Target, an aminoglycoside N3'-acetyltransferase from Halobacteria: MSNVRLYAHAAQSLLREWSLKGVSGLVGGSAVERRRPAALRDALREFDADTVVVYAGLSDVAAAFGGDPYERLRDALVAEFDAVLTPGFTFSFRRTGIVDLDRALPETGTFGRRFLADAAFRTDDPVFSLLGAGDFAFATDGTDRSYGPDGYWAELHDRDVLYLNVGTGRFRCSAFHLAEVRHRVPYVSETELSGLVKRNGDVRRVAHRIPTDDRYRRFARRKVRADLGDALTDASVGDVRIQGCRASDVDALLDDRLSEDEYYLVSR

Starting minibinder: QNYDNLTPPEYQATFKRFRDELVEALNNIDDARAQELYLKLKRMLRRYMTPEPAKEGIRFLRDLIAIKQAERA

Backbone model:
């Protein structure tokens, strides 16, 4: 879907919501305890940013609003933010060294899988691609390292994007991998993956580097969330928790903590 | 997390070797060898990947063959 059609659709959805607002109180003899879709956009207004990188779980959105939870969240995000990006990760490339970035479904959950159809672009990273829509274009054009200093994730941090989590059980932020690479943490090395990438109808051979944890340690996400403190904006609509943090604030925390403890990001 | 419970390291190396041999066969216009390698790779994907990544992989291989054959014109 083009950006114009995506944003026009979001505006039409909001107008329909307004017209239905007065009707919901007239239906039958029972009040529906569902949240108005406008409440989701209202909560998103607490997040002062032009560009967001979104991590989403749709179960709580479905419970709170009814209807299609993907479309509800998509329309609210597009209405509030000038640009919406989301991970389009394809971890299977690690096993086979083949990926069709024109069609491959993100392995990041339902929001990412659905967002593939609405995105205006997908970056050319065979493992850690970004899908995006709205008023945004990367200056970066190609990479052979997912989290290198001249890559797409580094550019997002240079632009100080907002990492936004909607309905996730844990605060997710790909800045952690960027920090691991920048700080050369002792438990991560870069693995070169040789393979074939189909993009824009063409296939090319790549030699692409990703960070690899030597023991597959989990990120200490609860600790990092707690340590972000007031840098984390926290909102809710019913049971839908919305959390956001600027890339610069994540960088500041991680630079400070990793200088003291090279294992800060992981559970020992 | 170990995504490779169904695809051990030696299997991954074999898959990647056959993938590269397929590209070589296609570049050399060795259609019998290319078909043989395609069938081996398809069987490996079905045996060791979950259904959705297997389907995506098989489609990639078909598209690769079609692209390489079109380049011969």
């Amino acid at each position: 879907m083009s950006n114009v059609r995506l944003y026009a659709h979001a505006a039409q959805s909001l107008l329909r919501e307004w017209s239905l607002k007065g009707v919901s109180g007239l239906v039958g003899g029972s009040a529906v305890e569902r949240r108005r879709p406008a409440a989701l956009r209202d909560a998103l207004r607490e997040f002062d940013a032009d560009t967001v990188v979104v991590y989403a779980g749709l179960s709580d959105v479905a419970a709170a609003f009814g209807g299609d939870p993907y479309e509800r969240l998509r329309d609210a995000l597009v209405a509030e933010f000038d640009a919406v990006l989301t991970p389009g990760f394809t971890f299977s490339f690690r096993r086979t060294g083949i990926v069709d970035l024109d069609r491959a479904l993100p392995e990041t959950g339902t929001f990412g899988r659905r967002f593939l159809a609405d995105a205006a672009f997908r970056t050319d990273d065979p493992v850690f691609s970004l899908l995006g829509a709205g008023d945004f274009a990367f200056a970066t054009d190609g990479t052979d390292r997912s989290y290198g200093p001249d890559g797409y994730w580094a550019e997002l941090h240079d632009r100080d994007v907002l990492y936004l989590n909607v309905g996730t059980g844990r605060f997710r932020c790909s800045a952690f991998h960027l920090a691991e690479v920048r700080h050369r943490v002792p438990y991560v090395s870069e693995t070169e993956l040789s393979g074939l990438v189909k993009r824009n109808g063409d296939v090319r051979r790549v030699a692409h580097r990703i960070p690899t944890d030597d023991r597959y340690r989990r990120f200490a996400r609860r600790k990092v969330r707690a340590d972000l403190g007031d840098a984390l904006t926290d909102a809710s609509v019913g049971d839908v928790r919305i959390q956001g943090c600027r890339a610069s604030d994540v960088d500041a925390l991680l630079d400070d903590r990793l200088s003291e403890d090279e294992y800060y990001l992981v559970s020992r | 997390q170990n995504y490779d419970n169904l695809t051990p390291p030696e299997y991954q190396a074999t898959f990647k070797r056959f993938r590269d041999e397929l590209v070589e066969a296609l570049n050399n216009i060795d259609d019998a060898r290319a078909q043989e390698l395609y069938l081996k790779l398809k069987r490996m994907l079905r045996r060791y990947m979950t259904p959705e990544p297997a389907k995506e992989g098989i489609r990639f291989l078909r598209d690769l063959i079609a692209i390489k054959q079109a380049e011969r014109a």

The site spans a short target helix around Arg95 and Thr96, a strand and loop from Ile98 to Leu105, and strands between Ser194 and Arg205. The 73-residue binder meets it mainly with helices 1 and 3; residues numbered above 73 are always the target's. All structures and outcomes here come from computation rather than measurement. Each trial is compared with the parent sequence, the best design so far, and its substitutions are kept only where stated.

## Trial 1

Is the variant with p.Glu56Arg and p.Phe60Gly predicted to bind more tightly or more loosely than the parent sequence?

Far more loosely, with no reliable pose. On the parent's helix 3, Phe60 rests against target Ile98, Val99, Asp100, Leu196 and Lys198, while Glu56 hydrogen-bonds to the Leu105 backbone. Glycine removes the ring, and arginine cannot accept that bond. Either could be responsible.

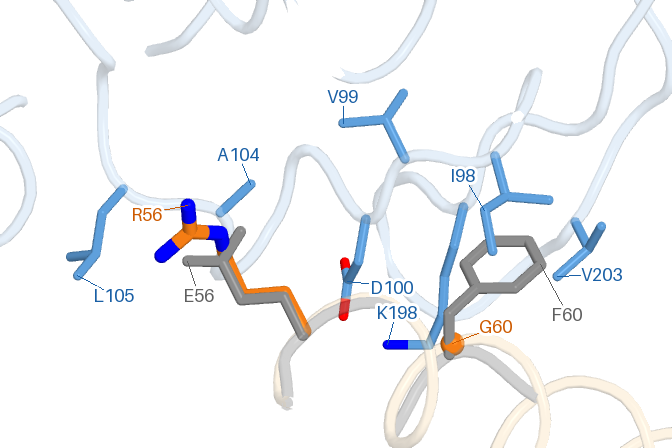
Substitutions p.Phe60Gly and p.Glu56Arg on the parent's pose, with old side chains gray, new ones orange, and target residues, including Ile98 and Leu105, blue. Each close-up shows one of several predicted models, with close polar atoms joined by dashes; the description keeps to bonds found in a majority of the models.

## Trial 2

How does predicted affinity change with p.Thr14Val, p.Glu56Arg and p.Ile67Met?

It falls steeply, and the binder cannot be placed with confidence. Binder Thr14 has no stable contact to lose, and Ile67 only grazes the target. Suspicion falls on the recurring Arg56, which would bring positive charge near target Arg103, though it is not tested alone.

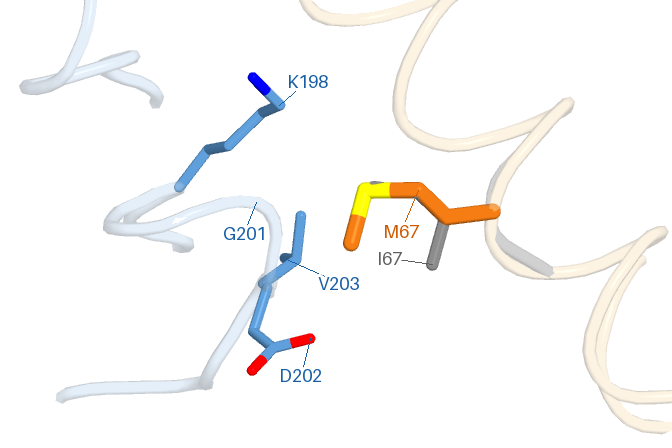
Substitution p.Ile67Met on the parent's pose, near target Lys198, Asp202 and Val203.

## Trial 3

Does predicted binding survive p.Gln1Gly intact?

Yes, intact. Neither residue at the binder's N-terminus makes lasting contact with the target.

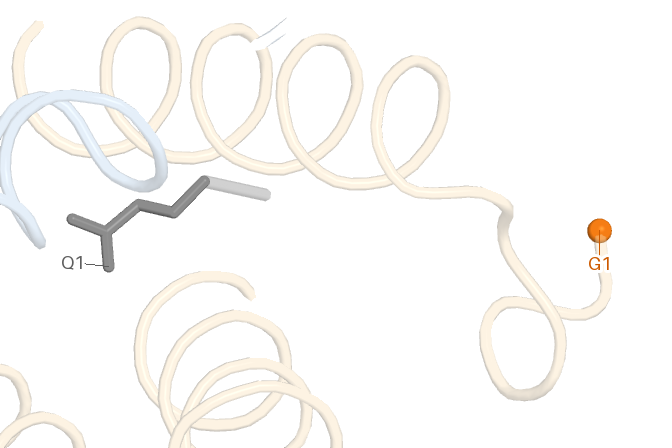
Substitution p.Gln1Gly, with the parent laid onto the new pose and no target residue nearby.

## Trial 4

Is p.Glu52Val expected to let the binder engage the target more strongly?

No, about as strongly. Glu52, on helix 3, lies against target Leu105 and forms a salt bridge with Arg113. Valine merely brushes Leu105, so the bridge appears dispensable here.

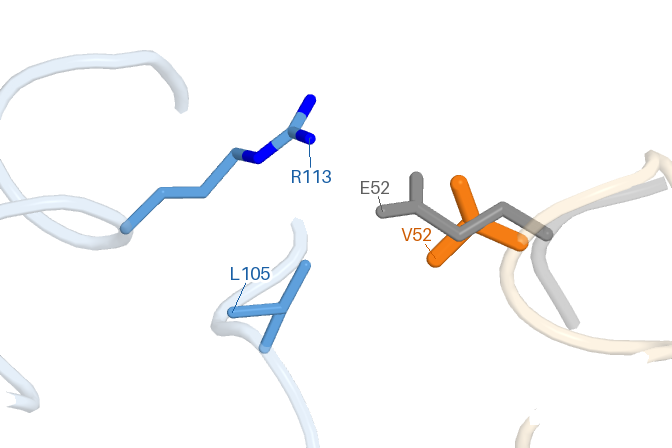
Substitution p.Glu52Val beside target Leu105 and Arg113.

## Trial 5

Does p.Met49Ser make this a weaker binder in the prediction?

No, a stronger one, and the variant becomes the parent sequence. Met49, in a binder loop, leans on target Arg95 and Thr96, whereas serine makes no lasting contact. The contacts do not explain the gain, though a greasy side chain may suit this polar patch poorly.

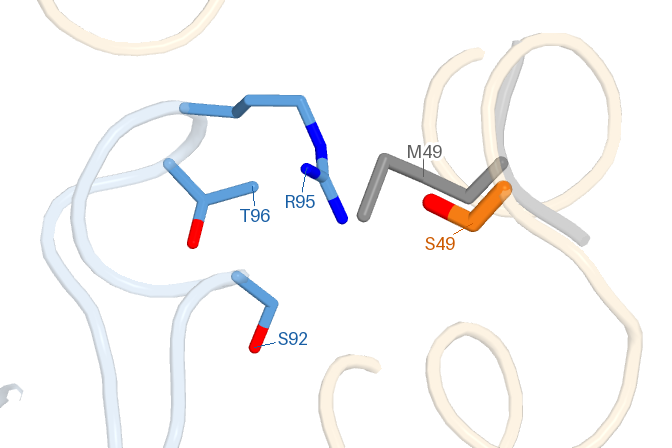
Substitution p.Met49Ser near target Ser92, Arg95 and Thr96.

## Trial 6

With p.Arg19Lys and p.Glu52Ile, is modelled binding tighter or looser?

Much looser, with no dependable pose. Arg19, on helix 1, hydrogen-bonds to the backbone of target Thr96, Gly97 and Ser194. Lysine keeps the charge but lacks the branched guanidinium group that can span such a network. Glu52 only skims the target in this parent, but its replacement may also contribute.

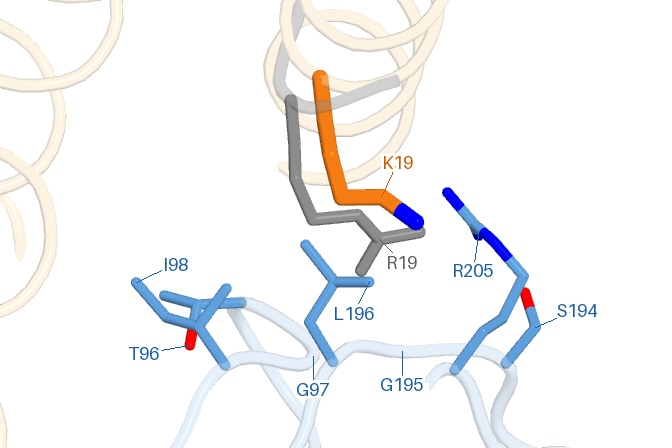
Substitution p.Arg19Lys on the parent's pose, among target Thr96, Gly97 and Ser194.

## Trial 7

What happens to predicted affinity with p.Tyr11Phe and p.Arg59Ile?

It holds steady. Binder Phe11 sits more closely against target Arg95 and Thr96 than tyrosine does, and Ile59 keeps contact with Arg103 while removing a like charge. Meanwhile, a hydrogen bond to the Arg94 backbone passes from binder Lys16 to Gln12. These rearrangements bring no clear net benefit.

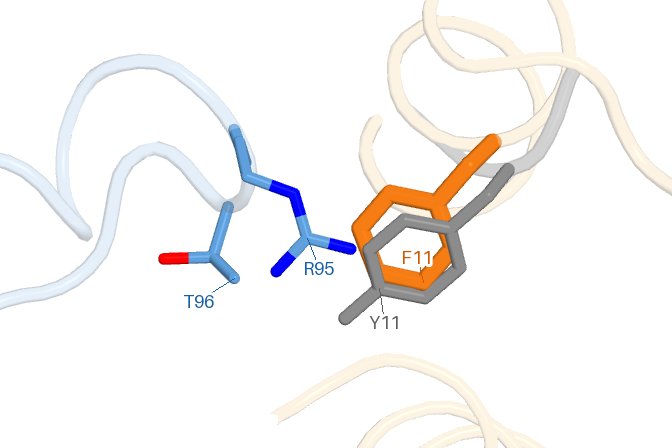
Substitution p.Tyr11Phe beside target Arg95 and Thr96.

## Trial 8

Does computed binding survive p.Glu52Ile alone intact?

No, it weakens greatly. Isoleucine presses against target Leu105, where glutamate only skims Leu105 and Arg113, and the binder's pose shifts. The new packing may come at the expense of the wider fit.

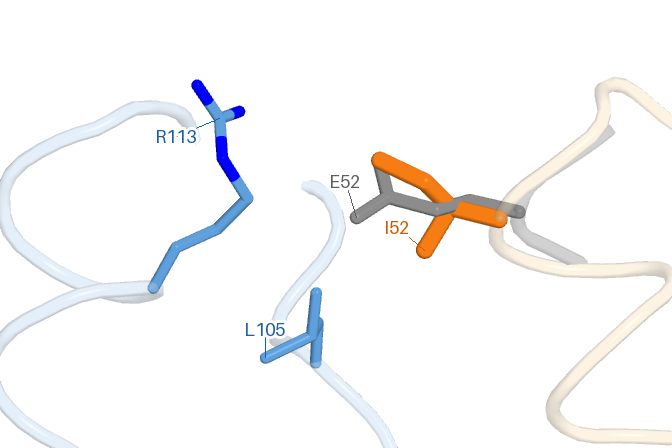
Substitution p.Glu52Ile beside target Leu105 and Arg113.

## Trial 9

Are p.Gln12Trp, p.Arg19Asn and p.Phe60Met predicted to make the binder engage more strongly?

No, far less strongly, and no convincing pose emerges. Asparagine is probably too short for Arg19's hydrogen bonds, methionine lacks Phe60's flat ring, and tryptophan adds bulk beside target Arg95. Their effects cannot be separated.

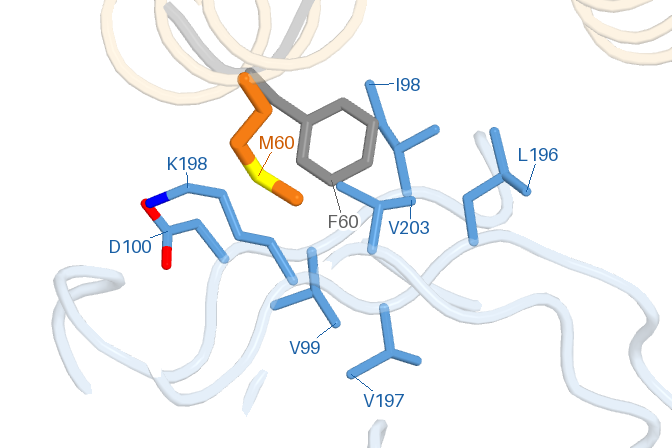
Substitution p.Phe60Met on the parent's pose, facing target Ile98, Leu196 and Lys198.

## Trial 10

Do p.Lys16Arg, p.Leu61Phe and p.Asp63Thr weaken predicted binding?

Yes, it is weaker. Binder Arg16 keeps the bond to the Arg94 backbone but loses contact with Thr96, and Phe61 gains packing against Ile98. Thr63 gives up the salt bridge to target Lys198, while binder Glu56 trades its Leu105 hydrogen bond for a bridge to Arg103. The lost polar contacts plausibly outweigh the gains.

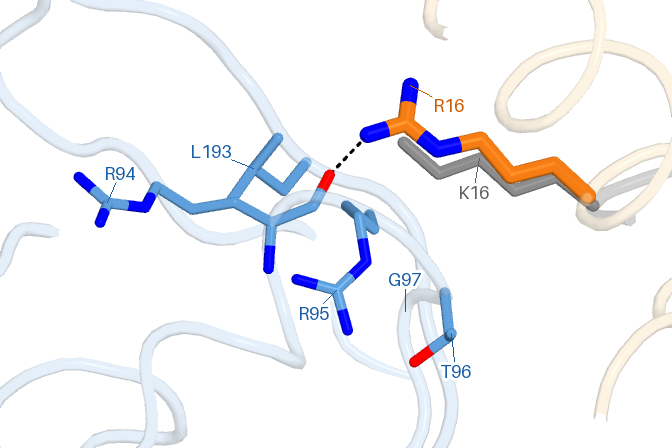
Substitution p.Lys16Arg near target Arg94, Arg95 and Thr96.

## Trial 11

Is the variant with p.Lys40Ile, p.Arg46Ile and p.Glu52Ile computed to bind more tightly or more loosely?

More tightly, and all three substitutions enter the parent sequence. Positions 40 and 46, on helix 2, make no stable target contact before or after, and Ile52 only grazes Leu105, so the contacts offer no explanation. Since Ile52 alone does badly, the helix 2 pair appears to alter its context, perhaps by removing positive charge from a binder facing an arginine-rich site.

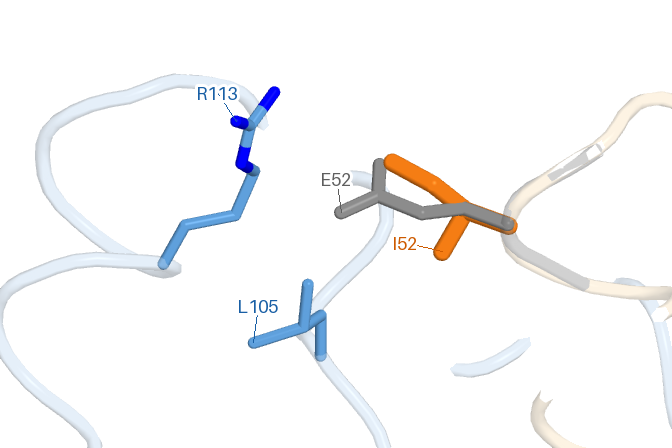
Substitution p.Glu52Ile with target Leu105 and Arg113.

## Trial 12

How does predicted affinity respond to p.Leu45His, p.Glu56Trp and p.Leu64Phe?

It drops sharply. All three add packing: His45 against target Thr96, Trp56 along Arg103 to Leu105, and Phe64 against Leu196 and Val203. However, Glu56's hydrogen bond disappears, and binder Arg59 loses its packing with Arg103. Added bulk seems a poor replacement for that bond, though any of the three may be at fault.

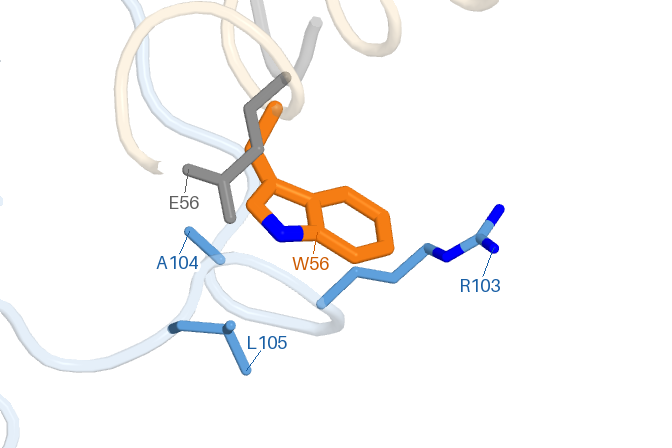
Substitution p.Glu56Trp along target Arg103, Ala104 and Leu105.

## Trial 13

Does modelled binding come through p.Leu45Met intact?

Yes, essentially unchanged. This helix 2 position exchanges a glancing contact with target Thr96 for one with Ile98, consistent with a peripheral role.

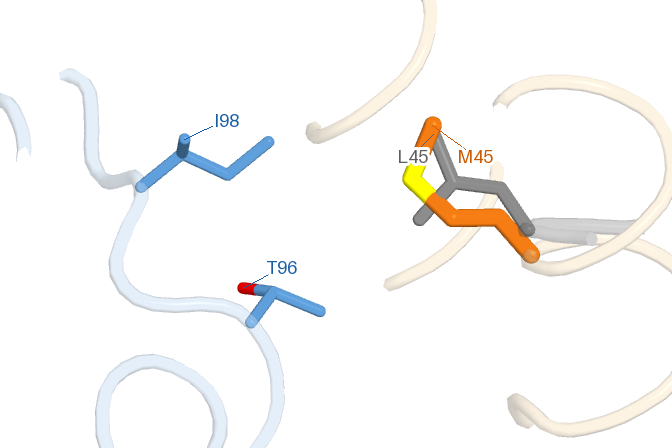
Substitution p.Leu45Met near target Thr96 and Ile98.

## Trial 14

Are p.Ser49Glu and p.Ile67Met expected to let the binder engage more strongly?

Yes, more strongly, and both join the parent sequence. Glu49 forms a salt bridge with target Arg95, which serine does not engage. Met67 settles against Asp202 and Val203, where isoleucine makes only light contact. Binder Lys16, Ile52 and Pro53 also gain packing, while Asp63 loses some. Both charge pairing and longer reach may help.

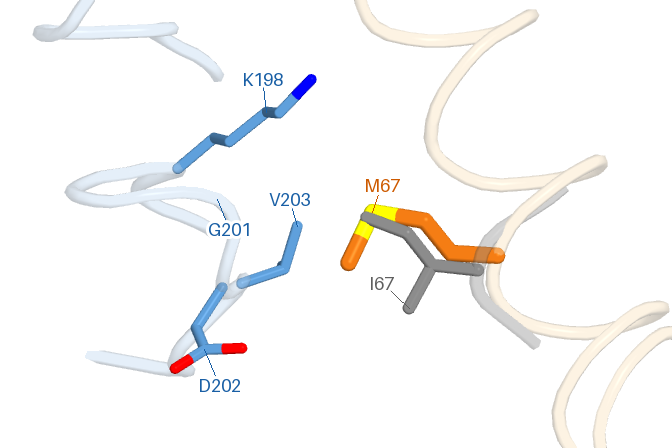
Substitution p.Ile67Met beside target Gly201, Asp202 and Val203.

## Trial 15

Do p.Gln12Asp, p.Asp20Glu and p.Val23Leu give a weaker binder in the prediction?

Yes, far weaker. On helix 1, Asp12 still meets target Arg95, Glu20 preserves the salt bridge to Arg205, and Leu23 gains packing against Leu196. Binder Glu49 loses its packing against Arg95 as Tyr11 gains it. These modest changes do not account for so large a loss.

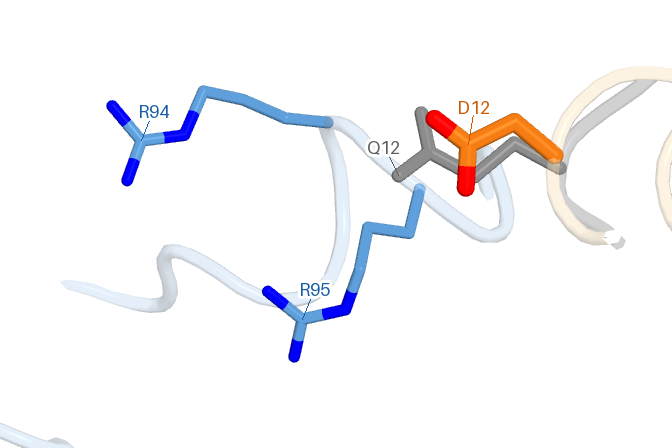
Substitution p.Gln12Asp beside target Arg94 and Arg95.

## Trial 16

With p.Arg19Val and p.Phe60Asp, is predicted binding tighter or looser?

Far looser, without a trustworthy pose. Valine's side chain cannot make Arg19's hydrogen bonds, and Asp60 would put a charge against hydrophobic Ile98 and Leu196, close to target Asp100. Either could undo the interface.

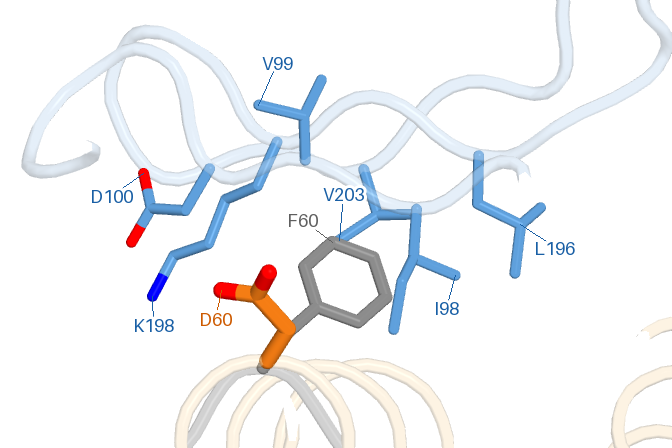
Substitution p.Phe60Asp on the parent's pose, facing target Ile98, Asp100 and Leu196.

## What the predictions favor

The best design overall: QNYDNLTPPEYQATFKRFRDELVEALNNIDDARAQELYLILKRMLIRYETPIPAKEGIRFLRDLIAMKQAERA

It carries p.Lys40Ile, p.Arg46Ile, p.Met49Glu, p.Glu52Ile and p.Ile67Met, ranks far above the start, and has a confidently predicted interface.

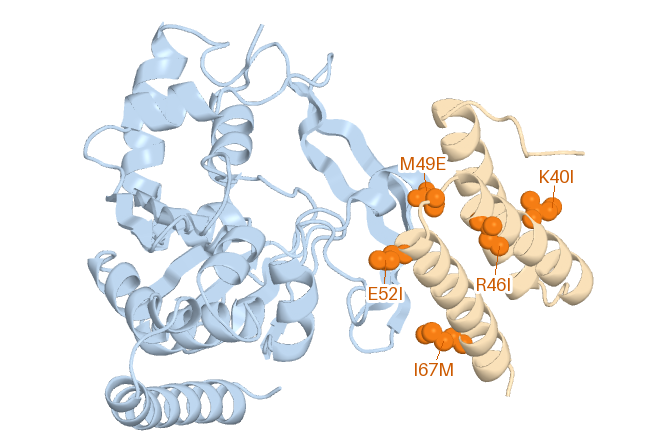
The final complex, with the target pale blue, the binder pale orange, and side chains that differ from the start as orange spheres.

The predictions favor a binder with aromatic Phe15 and Phe60 around target Ile98, Arg19 bonding to the target backbone, and Glu56 accepting a hydrogen bond from Leu105. Every variant altering position 19, 56 or 60 fares far worse, although always alongside other substitutions; the case for Phe15 rests on its contacts alone.

Around this core, they favor acidic side chains facing the target's basic ones: Asp20 with Arg205, Glu49 with Arg95, and Asp63 with Lys198. Methionine at 67 suits the edge near Val203, while Ile52 is favored only in company with Ile40 and Ile46. They argue against shrinking or charging position 60, replacing Arg19 even with lysine, and trading well-placed hydrogen bonds or salt bridges for extra bulk.